Substitutions in a nanobody against an archaeal phosphatase

A tryptophan sits in the middle of this helical site, a broad aromatic ring among mostly charged side chains. The target is glyceraldehyde 3-phosphate phosphatase from Archaea, possibly a single domain of it, and the binder is a nanobody, numbered sequentially rather than by an antibody scheme. All structures and effects here come from comparing computed models, not from measurement.

Target sequence: MFNMNGLDGVKGVLFDCYKTLIDIKTDESSTKTYEPISRWLMYHGVKIAPDELMREYKWRCKEELDRRWERHSELKVEEIFSQICHQHASWPINDLTIGIEAARIFRSASLRRLQAFPQSLRMLQALNGYPLGIVSNGQRVFSELELKHLGLHDYFKFVIFSSDFGYKKPDGRIFLAGAQYLGLRPEEILYIGDSYENDINPSRGLGMKAMHINDAWKCFSSG

Starting nanobody: EVQLVESGGGLVQAGGSLGLSCSASGLTVSTNYMGWYRQAPGKQREFVARIGDKGNTYYADTVKGRFTISRDNAKNTVYLQMNSLKPEDTAVYYCSSFDRDDNLYWGQGTLVTVSS

In silico complex, binder last:
């Protein structure tokens, strides 16, 4: 059990994002989520009904992840929408630019709850003496904007998203990238996250100290 | 149990034609997204063609105008007619299906070799 005096040898802290810092709920499985995207795409020359858009998105995501040679593959959502726009455009368009905006509209339409955990804000304030970083199985195209919106971004020296690499936690390489960005050895790092499979076990396996978010709140967010 | 069985692969001269078939069991071709992908040695699998549940067809830029995907709902079968074949079309061709429950299925593949 860690407390403020139990951080022996720790020189930096890495965090998971969603369900550790950000309390989030989304719905990507309702055709209603796809209605505003489908209407917006119409004005950009992309003709696709909401139910077809949902099926295209899910199919392309599944196929993209399946064809990669990574055990823990990750994709870029904006590239999936770029492909859909390319295939369904009625006239020449900048499908990359529209793909980025479609990804953000998709995220916005899917959101049901987005807030920082108050305990995590207190924890970050208590840990402000350490260099801090994020290692997230998230999508830079919209996840970085969510961190900025919630006032969380400025606490961190850097933010790493799996979309940057094409692979995600529990792949050890993404944790080592976090260590490299901190300029620290794994043994000098505390990793805080909400998943034993994706956060705690793999970070410990690399020699980092690790703490589940519930324990980190008890140690660092009192007051 | 879902099964997708490809057939019709073989050796063909450049400029020739070949028709592939994909017989489906355990699913209904007319209500699923059906597609063809191919994988050349040492390369990642790439998209070739798709037919959606409404009959709309889509093609990779590299095969557009040369390949035609179609289906026969009564036979529960999907076809890929490949014309004007080039040596770079040499690959194992895979049939795929994506159902309404977001399950992705693959066949075992059929080899197409295009000799120059």
């Amino acid at each position: 059990m860690f407390n403020m005096n139990g951080l022996d040898g720790v020189k930096g802290v890495l965090f998971d994002c969603y369900k550790t810092l950000i309390d989030i709920k989304t719905d990507e499985s309702s055709t209603k989520t796809y209605e505003p995207i489908s209407r917006w795409l119409m004005y950009h020359g992309v003709k696709i009904a909401p139910d077809e858009l949902m099926r295209e998105y899910k199919w392309r995501c599944k196929e993209e992840l399946d064809r990669r040679w990574e055990r823990h593959s990750e994709l870029k959502v904006e590239e999936i929408f770029s492909q859909i726009c390319h295939q369904h455009a009625s006239w020449p368009i900048n499908d990359l630019t529209i793909g980025i905006e479609a990804a953000r509209i998709f995220r916005s339409a899917s959101l049901r709850r987005l807030q920082a955990f108050p305990q995590s804000l207190r924890m970050l304030q208590a840990l402000n003496g350490y260099p801090l970083g994020i290692v997230s199985n998230g999508q830079r195209v919209f996840s970085e904007l969510e961190l900025k919106h919630l006032g969380l971004h400025d606490y961190f020296k850097f933010v790493i998203f799996s979309s940057d690499f094409g692979y995600k936690k529990p792949d050890g390489r993404i944790f080592l990238a976090g260590a490299q960005y901190l300029g620290l050895r794994p043994e000098e790092i505390l990793y805080i996250g909400d998943s034993y499979e994706n956060d705690i076990n793999p970070s410990r396996g690399l020699g980092m100290k690790a703490m589940h978010i519930n324990d980190a709140w008890k140690c660092f967010s009192s007051g | 149990e879902v099964q997708l069985v490809e057939s019709g692969g073989g050796l063909v001269q450049a400029g020739g034609s070949l028709g592939l078939s994909c017989s489906a069991s355990g699913l209904t071709v007319s209500t699923n997204y059906m597609g063809w992908y191919r994988q050349a040695p040492g390369k990642q699998r790439e998209f070739v063609a798709r037919i959606g549940d409404k009959g709309n067809t889509y093609y990779a830029d590299t095969v557009k105008g040369r390949f035609t995907i179609s289906r026969d709902n009564a036979k529960n079968t999907v076809y890929l007619q490949m014309n004007s074949l080039k040596p770079e079309d040499t690959a194992v061709y895979y049939c795929s299906s994506f159902d309404r429950d977001d399950n992705l299925y693959w066949g075992q593949g059929t080899l197409v070799t295009v000799s120059s």

The tryptophan is target Trp59. Each mutant is built on and compared with the template, meaning the best design so far. Substitutions always refer to the binder.

We begin in CDR2 with p.Asp53Glu + p.Tyr58Lys, which is predicted to be beneficial. Binder Glu53 keeps the salt bridge that aspartate makes with target Arg55. Binder Lys58, like the tyrosine, lies against target Gln87 and His88, but adds a hydrogen bond to the Gln87 backbone, plausibly because its flexible chain can bring an amine to the carbonyl. Binder Tyr33 also gains a hydrogen bond to target Glu56. The pair shares the credit, and this mutant becomes the template.

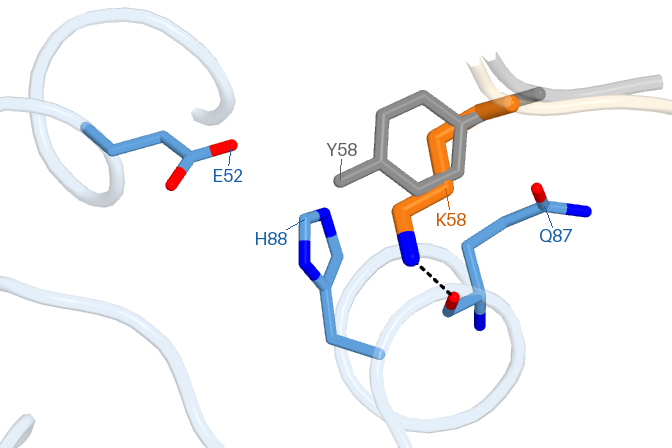
The p.Tyr58Lys substitution near target Glu52, Gln87 and His88, with the old side chain gray, the new one orange and target residues blue. Only one of the repeated predictions is pictured each time, with dashes for its possible hydrogen bonds; the description keeps to bonds found in a majority of the models.

With p.Gly52Asn, also in CDR2, predicted affinity increases. The glycine has no lasting contact, whereas the asparagine amide hydrogen-bonds to target Glu52. Binder Asn56 gives up its own bond to that glutamate, so position 52 may simply be the better place from which to reach it. Asn52 is carried forward.

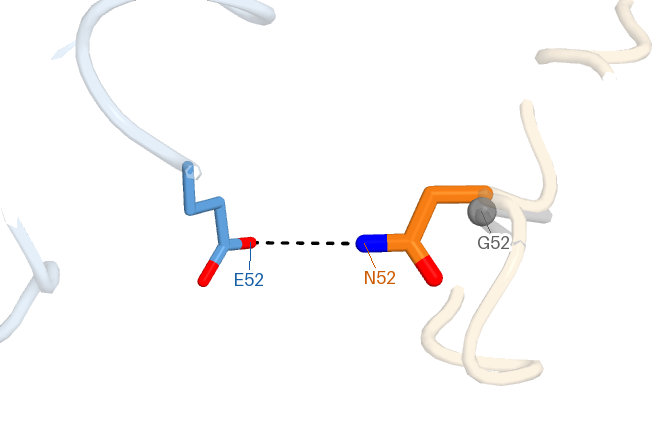
The p.Gly52Asn substitution beside target Glu52.

At the same position, p.Asn52Phe is predicted to be strongly deleterious. The model no longer places the nanobody reliably, so there are no new contacts to read. A phenyl ring cannot replace the hydrogen bond to target Glu52, but glycine also lacks that bond and is tolerated. Nonpolar bulk beside a carboxylate is therefore the likelier problem. Asn52 stays.

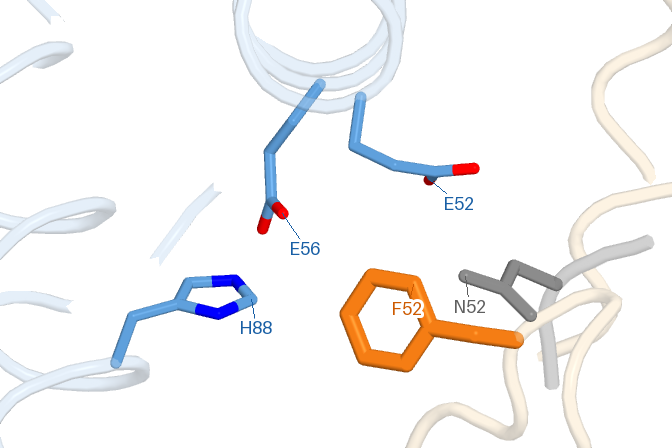
The p.Asn52Phe substitution with target Glu52, Glu56 and His88.

In CDR3, p.Asp99Gly + p.Asp102Tyr makes the modelled interface deteriorate sharply. Binder Asp99 makes a backbone hydrogen bond with target Arg55, and the glycine loses it. Tyr102 still touches target Lys58 but cannot form the aspartate's salt bridge. Farther away, binder Arg45 lets go of target Asp66 and binder Asn52 of target Glu52. Removing negative charge opposite a basic patch is a plausible cause, though the two effects cannot be separated. The template is unchanged.

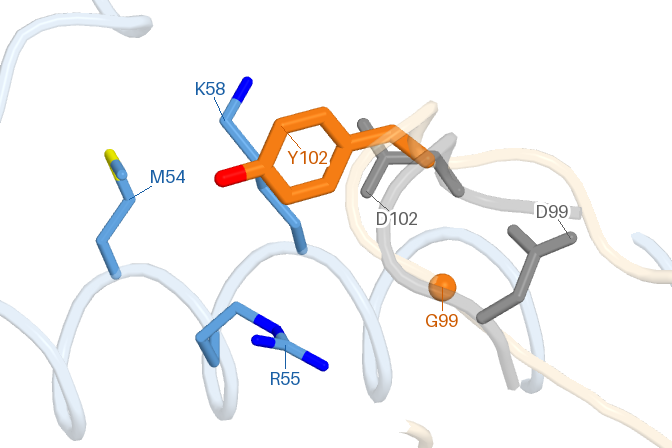
The p.Asp99Gly + p.Asp102Tyr substitutions with target Met54, Arg55 and Lys58.

For p.Gly35Val + p.Thr57Ile, in CDR1 and CDR2 respectively, the modelled interface improves. Where glycine offers no side chain, valine rests against target Trp59, a natural partner for a small hydrophobic group. Position 57 makes no consistent contact before or after. Elsewhere, binder Asp102 gains a salt bridge to target Arg55, while binder Asp61 loses contact with target His86. The valine is the more obvious explanation, but it is not tested alone. Both substitutions enter the template.

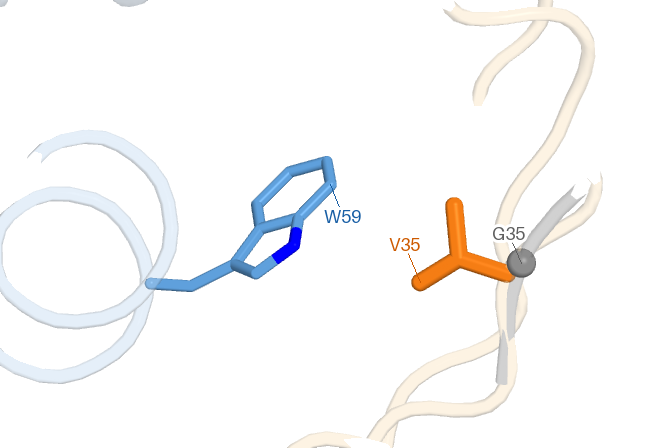
The p.Gly35Val substitution beside target Trp59.

The CDR2 pair p.Arg50Ile + p.Asn56Thr brings a large decrease in predicted affinity. In the template, binder Arg50 forms salt bridges with target Glu52 and Glu56 while lying against Trp59, and binder Asn56 only grazes Glu52. The mutant has no dependable docking. Isoleucine has neither the charge nor the reach of arginine, which suggests the main loss, although the threonine may contribute. Neither is kept.

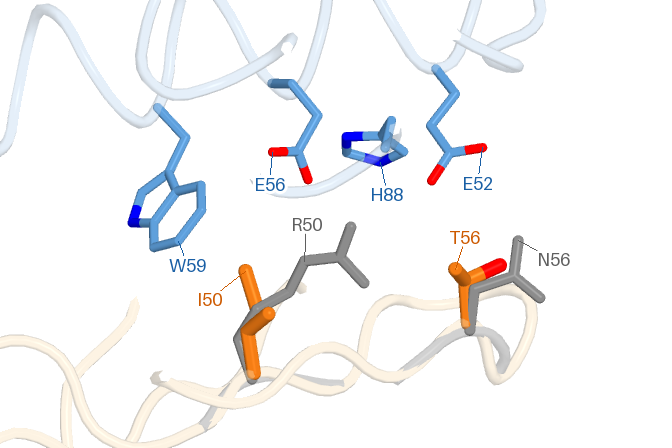
The p.Arg50Ile + p.Asn56Thr substitutions, overlaid on the template's pose, with target Glu52, Glu56, Trp59 and His88.

Back in CDR3, p.Asp102Thr causes a steep fall in predicted affinity. The aspartate pairs with target Arg55 and Lys58, whereas the neutral threonine merely brushes target Lys58 and Lys62. Binder Arg50 also loses its salt bridge to target Glu52, and binder Phe98 its backbone bond to target Arg55. This single substitution, consistent with the earlier tyrosine, argues that position 102 needs its negative charge. Asp102 remains.

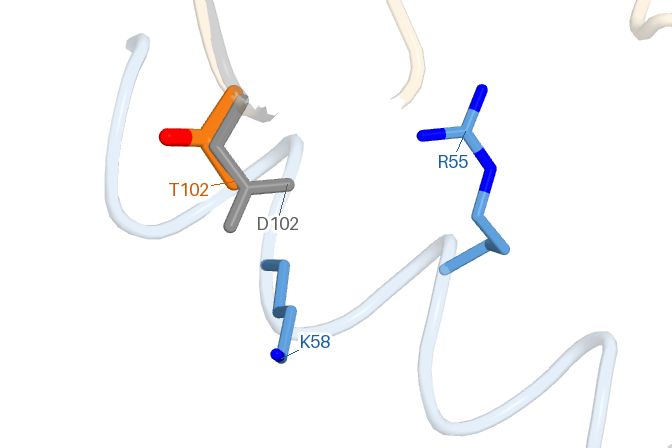
The p.Asp102Thr substitution with target Arg55 and Lys58.

The double mutant p.Phe98Gly + p.Asp99Gly, in the same loop, is predicted to be highly deleterious. Binder Phe98 normally nestles among target Arg55, Lys58, Trp59 and Lys62, and both replaced residues make backbone hydrogen bonds with Arg55. With the glycines, the model cannot settle on a binding arrangement. They remove the ring and probably loosen the loop that presents those backbone groups. The template stands.

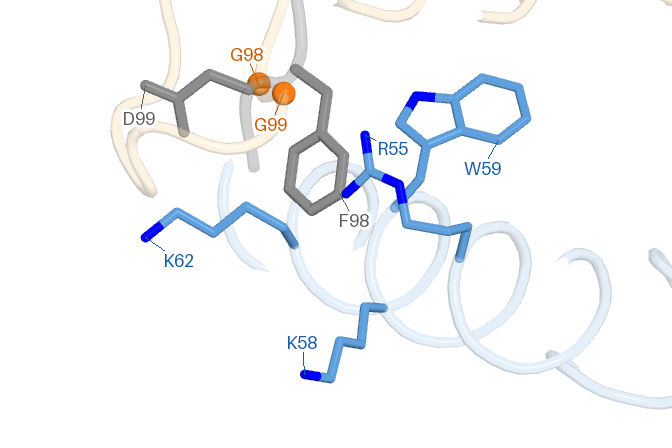
The p.Phe98Gly + p.Asp99Gly substitutions, overlaid on the template's pose, with target Arg55, Lys58, Trp59 and Lys62.

Restoring the starting residue in CDR2 with p.Glu53Asp is predicted to be neutral. Either carboxylate forms a salt bridge with target Arg55, whose long side chain can presumably accommodate the difference in reach. This hints that the first mutant owes more to binder Lys58 than to Glu53. The template keeps the glutamate.

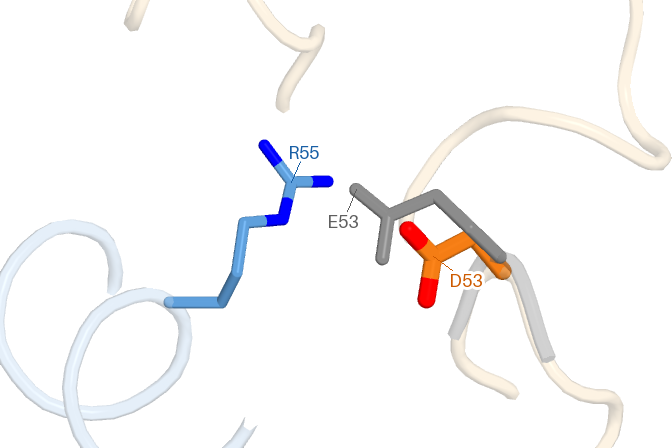
The p.Glu53Asp substitution beside target Arg55.

Under p.Arg50Lys + p.Arg100Lys, in CDR2 and CDR3, the modelled interface deteriorates severely. No trustworthy placement emerges, even though charge is conserved. Binder Arg100 sits near the like-charged target Arg55 and has no evident favorable contact to lose, so suspicion falls on position 50. A lysine amine may be unable to span target Glu52 and Glu56 beside Trp59 as the broad guanidinium group does. The pair cannot prove this, and both arginines stay.

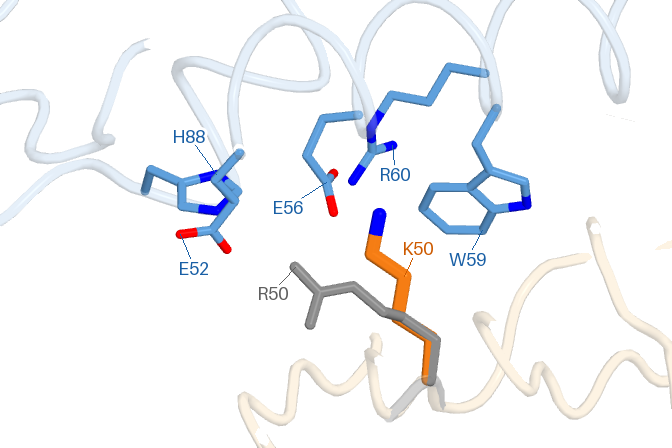
The p.Arg50Lys substitution, overlaid on the template's pose, with target Glu52, Glu56, Trp59, Arg60 and His88.

Combining p.Asn52Lys + p.Phe98Ala, again in CDR2 and CDR3, greatly decreases predicted affinity. The docking becomes too uncertain to describe. Lysine could in principle pair with target Glu52, but it is much longer than the asparagine that bonds there, and alanine leaves little to fill the space beside target Trp59. Either substitution could be responsible, and neither is adopted.

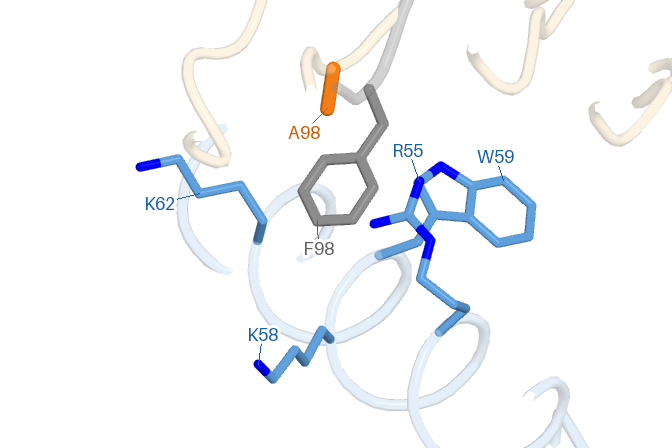
The p.Phe98Ala substitution, overlaid on the template's pose, with target Arg55, Lys58, Trp59 and Lys62.

In CDR1, p.Tyr33Trp is predicted to be markedly deleterious. Both rings lie against target Arg55, Glu56 and Trp59, but only the tyrosine hydrogen-bonds to the side chain and backbone of Glu56. Binder Glu53 also loses its salt bridge to target Arg55. The larger indole apparently preserves the packing while spoiling the polar contacts around it, so Tyr33 is retained.

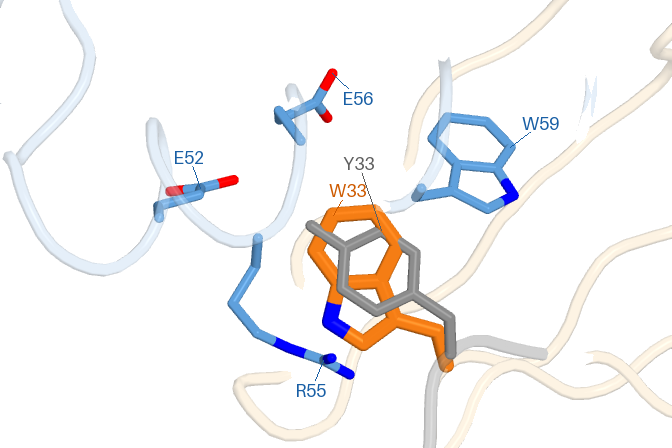
The p.Tyr33Trp substitution with target Glu52, Arg55, Glu56 and Trp59.

With p.Phe98Ile alone, in CDR3, predicted affinity decreases drastically. The model finds no convincing position for the binder, as with the mutants carrying glycine or alanine here. Since isoleucine is hydrophobic too, that property seems insufficient. A flat aromatic ring probably fits better between target Trp59 and the long side chains of Arg55, Lys58 and Lys62. Phe98 stays.

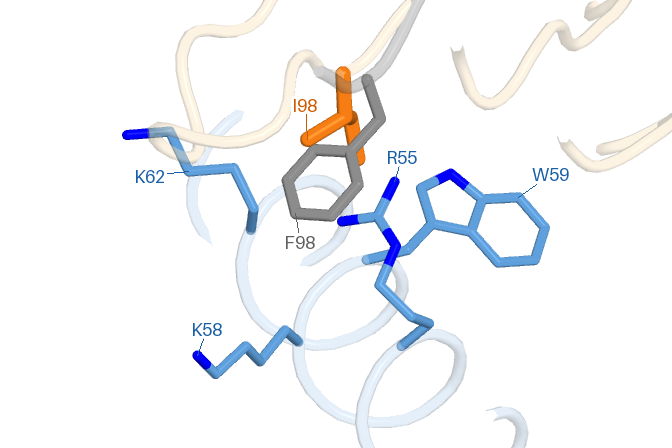
The p.Phe98Ile substitution, overlaid on the template's pose, with target Arg55, Lys58, Trp59 and Lys62.

Farther along CDR3, p.Leu104Tyr makes the modelled interface deteriorate substantially. Leucine rests against target Lys62, Glu63 and Asp66. Tyrosine keeps the Lys62 contact and adds a hydrogen bond to target Trp59, but leaves the acidic residues. Binder Arg45 loses its salt bridge to target Asp66, and binder Lys58 its bond to the target Gln87 backbone. The longer ring may shift the whole nanobody, costing more than the new bond returns. The leucine is kept.

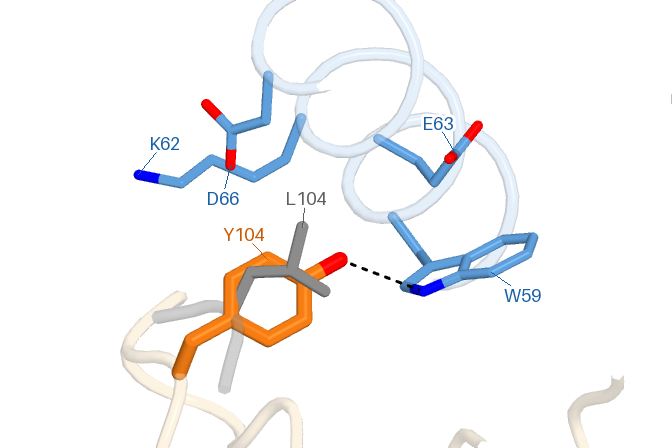
The p.Leu104Tyr substitution with target Trp59, Lys62, Glu63 and Asp66.

Reverting CDR1 and CDR2 positions with p.Val35Gly + p.Lys58Tyr is predicted to be strongly deleterious. Glycine gives up the contact with target Trp59. Tyrosine lies against target Gln87 and His88 and bonds to Glu52, but lacks the lysine's bond to the Gln87 backbone. Binder Arg50 loses its salt bridge to target Glu52 and now sits near the like-charged target Arg60. The result supports valine and lysine as a pair, without ranking them, and both remain.

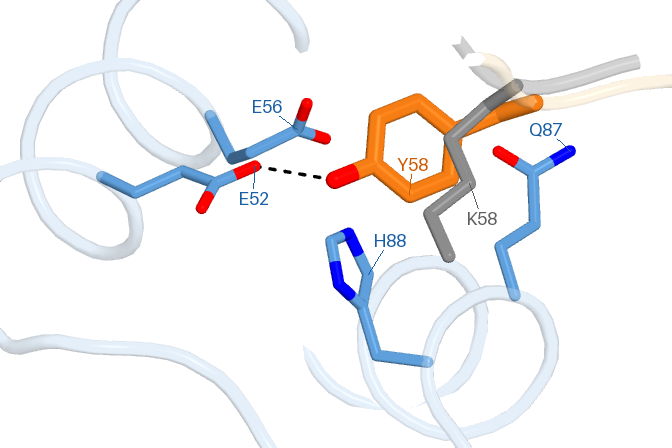
The p.Lys58Tyr substitution with target Glu52, Glu56, Gln87 and His88.

The best design overall therefore carries p.Gly35Val + p.Gly52Asn + p.Asp53Glu + p.Thr57Ile + p.Tyr58Lys. Its modelled interface is far better than the starting one, though predicted with only moderate confidence.

Final nanobody: EVQLVESGGGLVQAGGSLGLSCSASGLTVSTNYMVWYRQAPGKQREFVARINEKGNIKYADTVKGRFTISRDNAKNTVYLQMNSLKPEDTAVYYCSSFDRDDNLYWGQGTLVTVSS

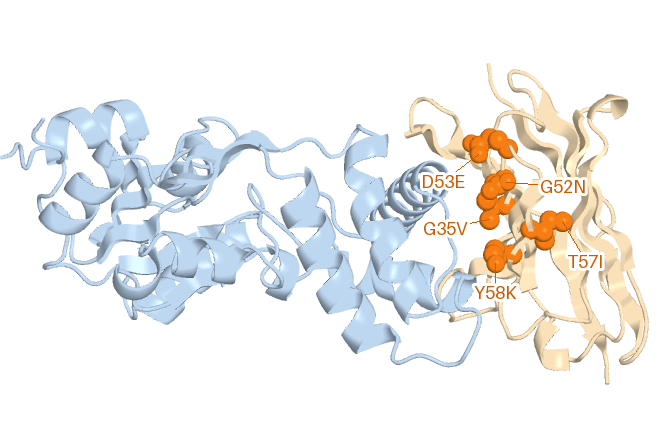
The final complex, with the target pale blue, the binder pale orange and side chains that differ from the start as orange spheres.

For this target, the predictions favor close packing around Trp59, supplied by the binder's aromatic Phe98, its hydrogen-bonding Tyr33 and probably the small Val35. Around that core they favor complementary charges: binder Arg50 facing target Glu52 and Glu56, Asp102 facing target Arg55 and Lys58, and either acidic residue at binder position 53. A compact amide at binder position 52 suits target Glu52, lysine at binder position 58 appears to suit the target Gln87 backbone, and binder Leu104 fits the helix near target Asp66. The support for positions 35, 50 and 58 comes only from paired substitutions.

The predictions argue against larger rings at binder positions 33, 52 and 104, against removing the ring at 98, and against neutralizing 102. Even a substitution that preserves charge or hydrophobicity deserves caution, because this site appears to select for shape as well.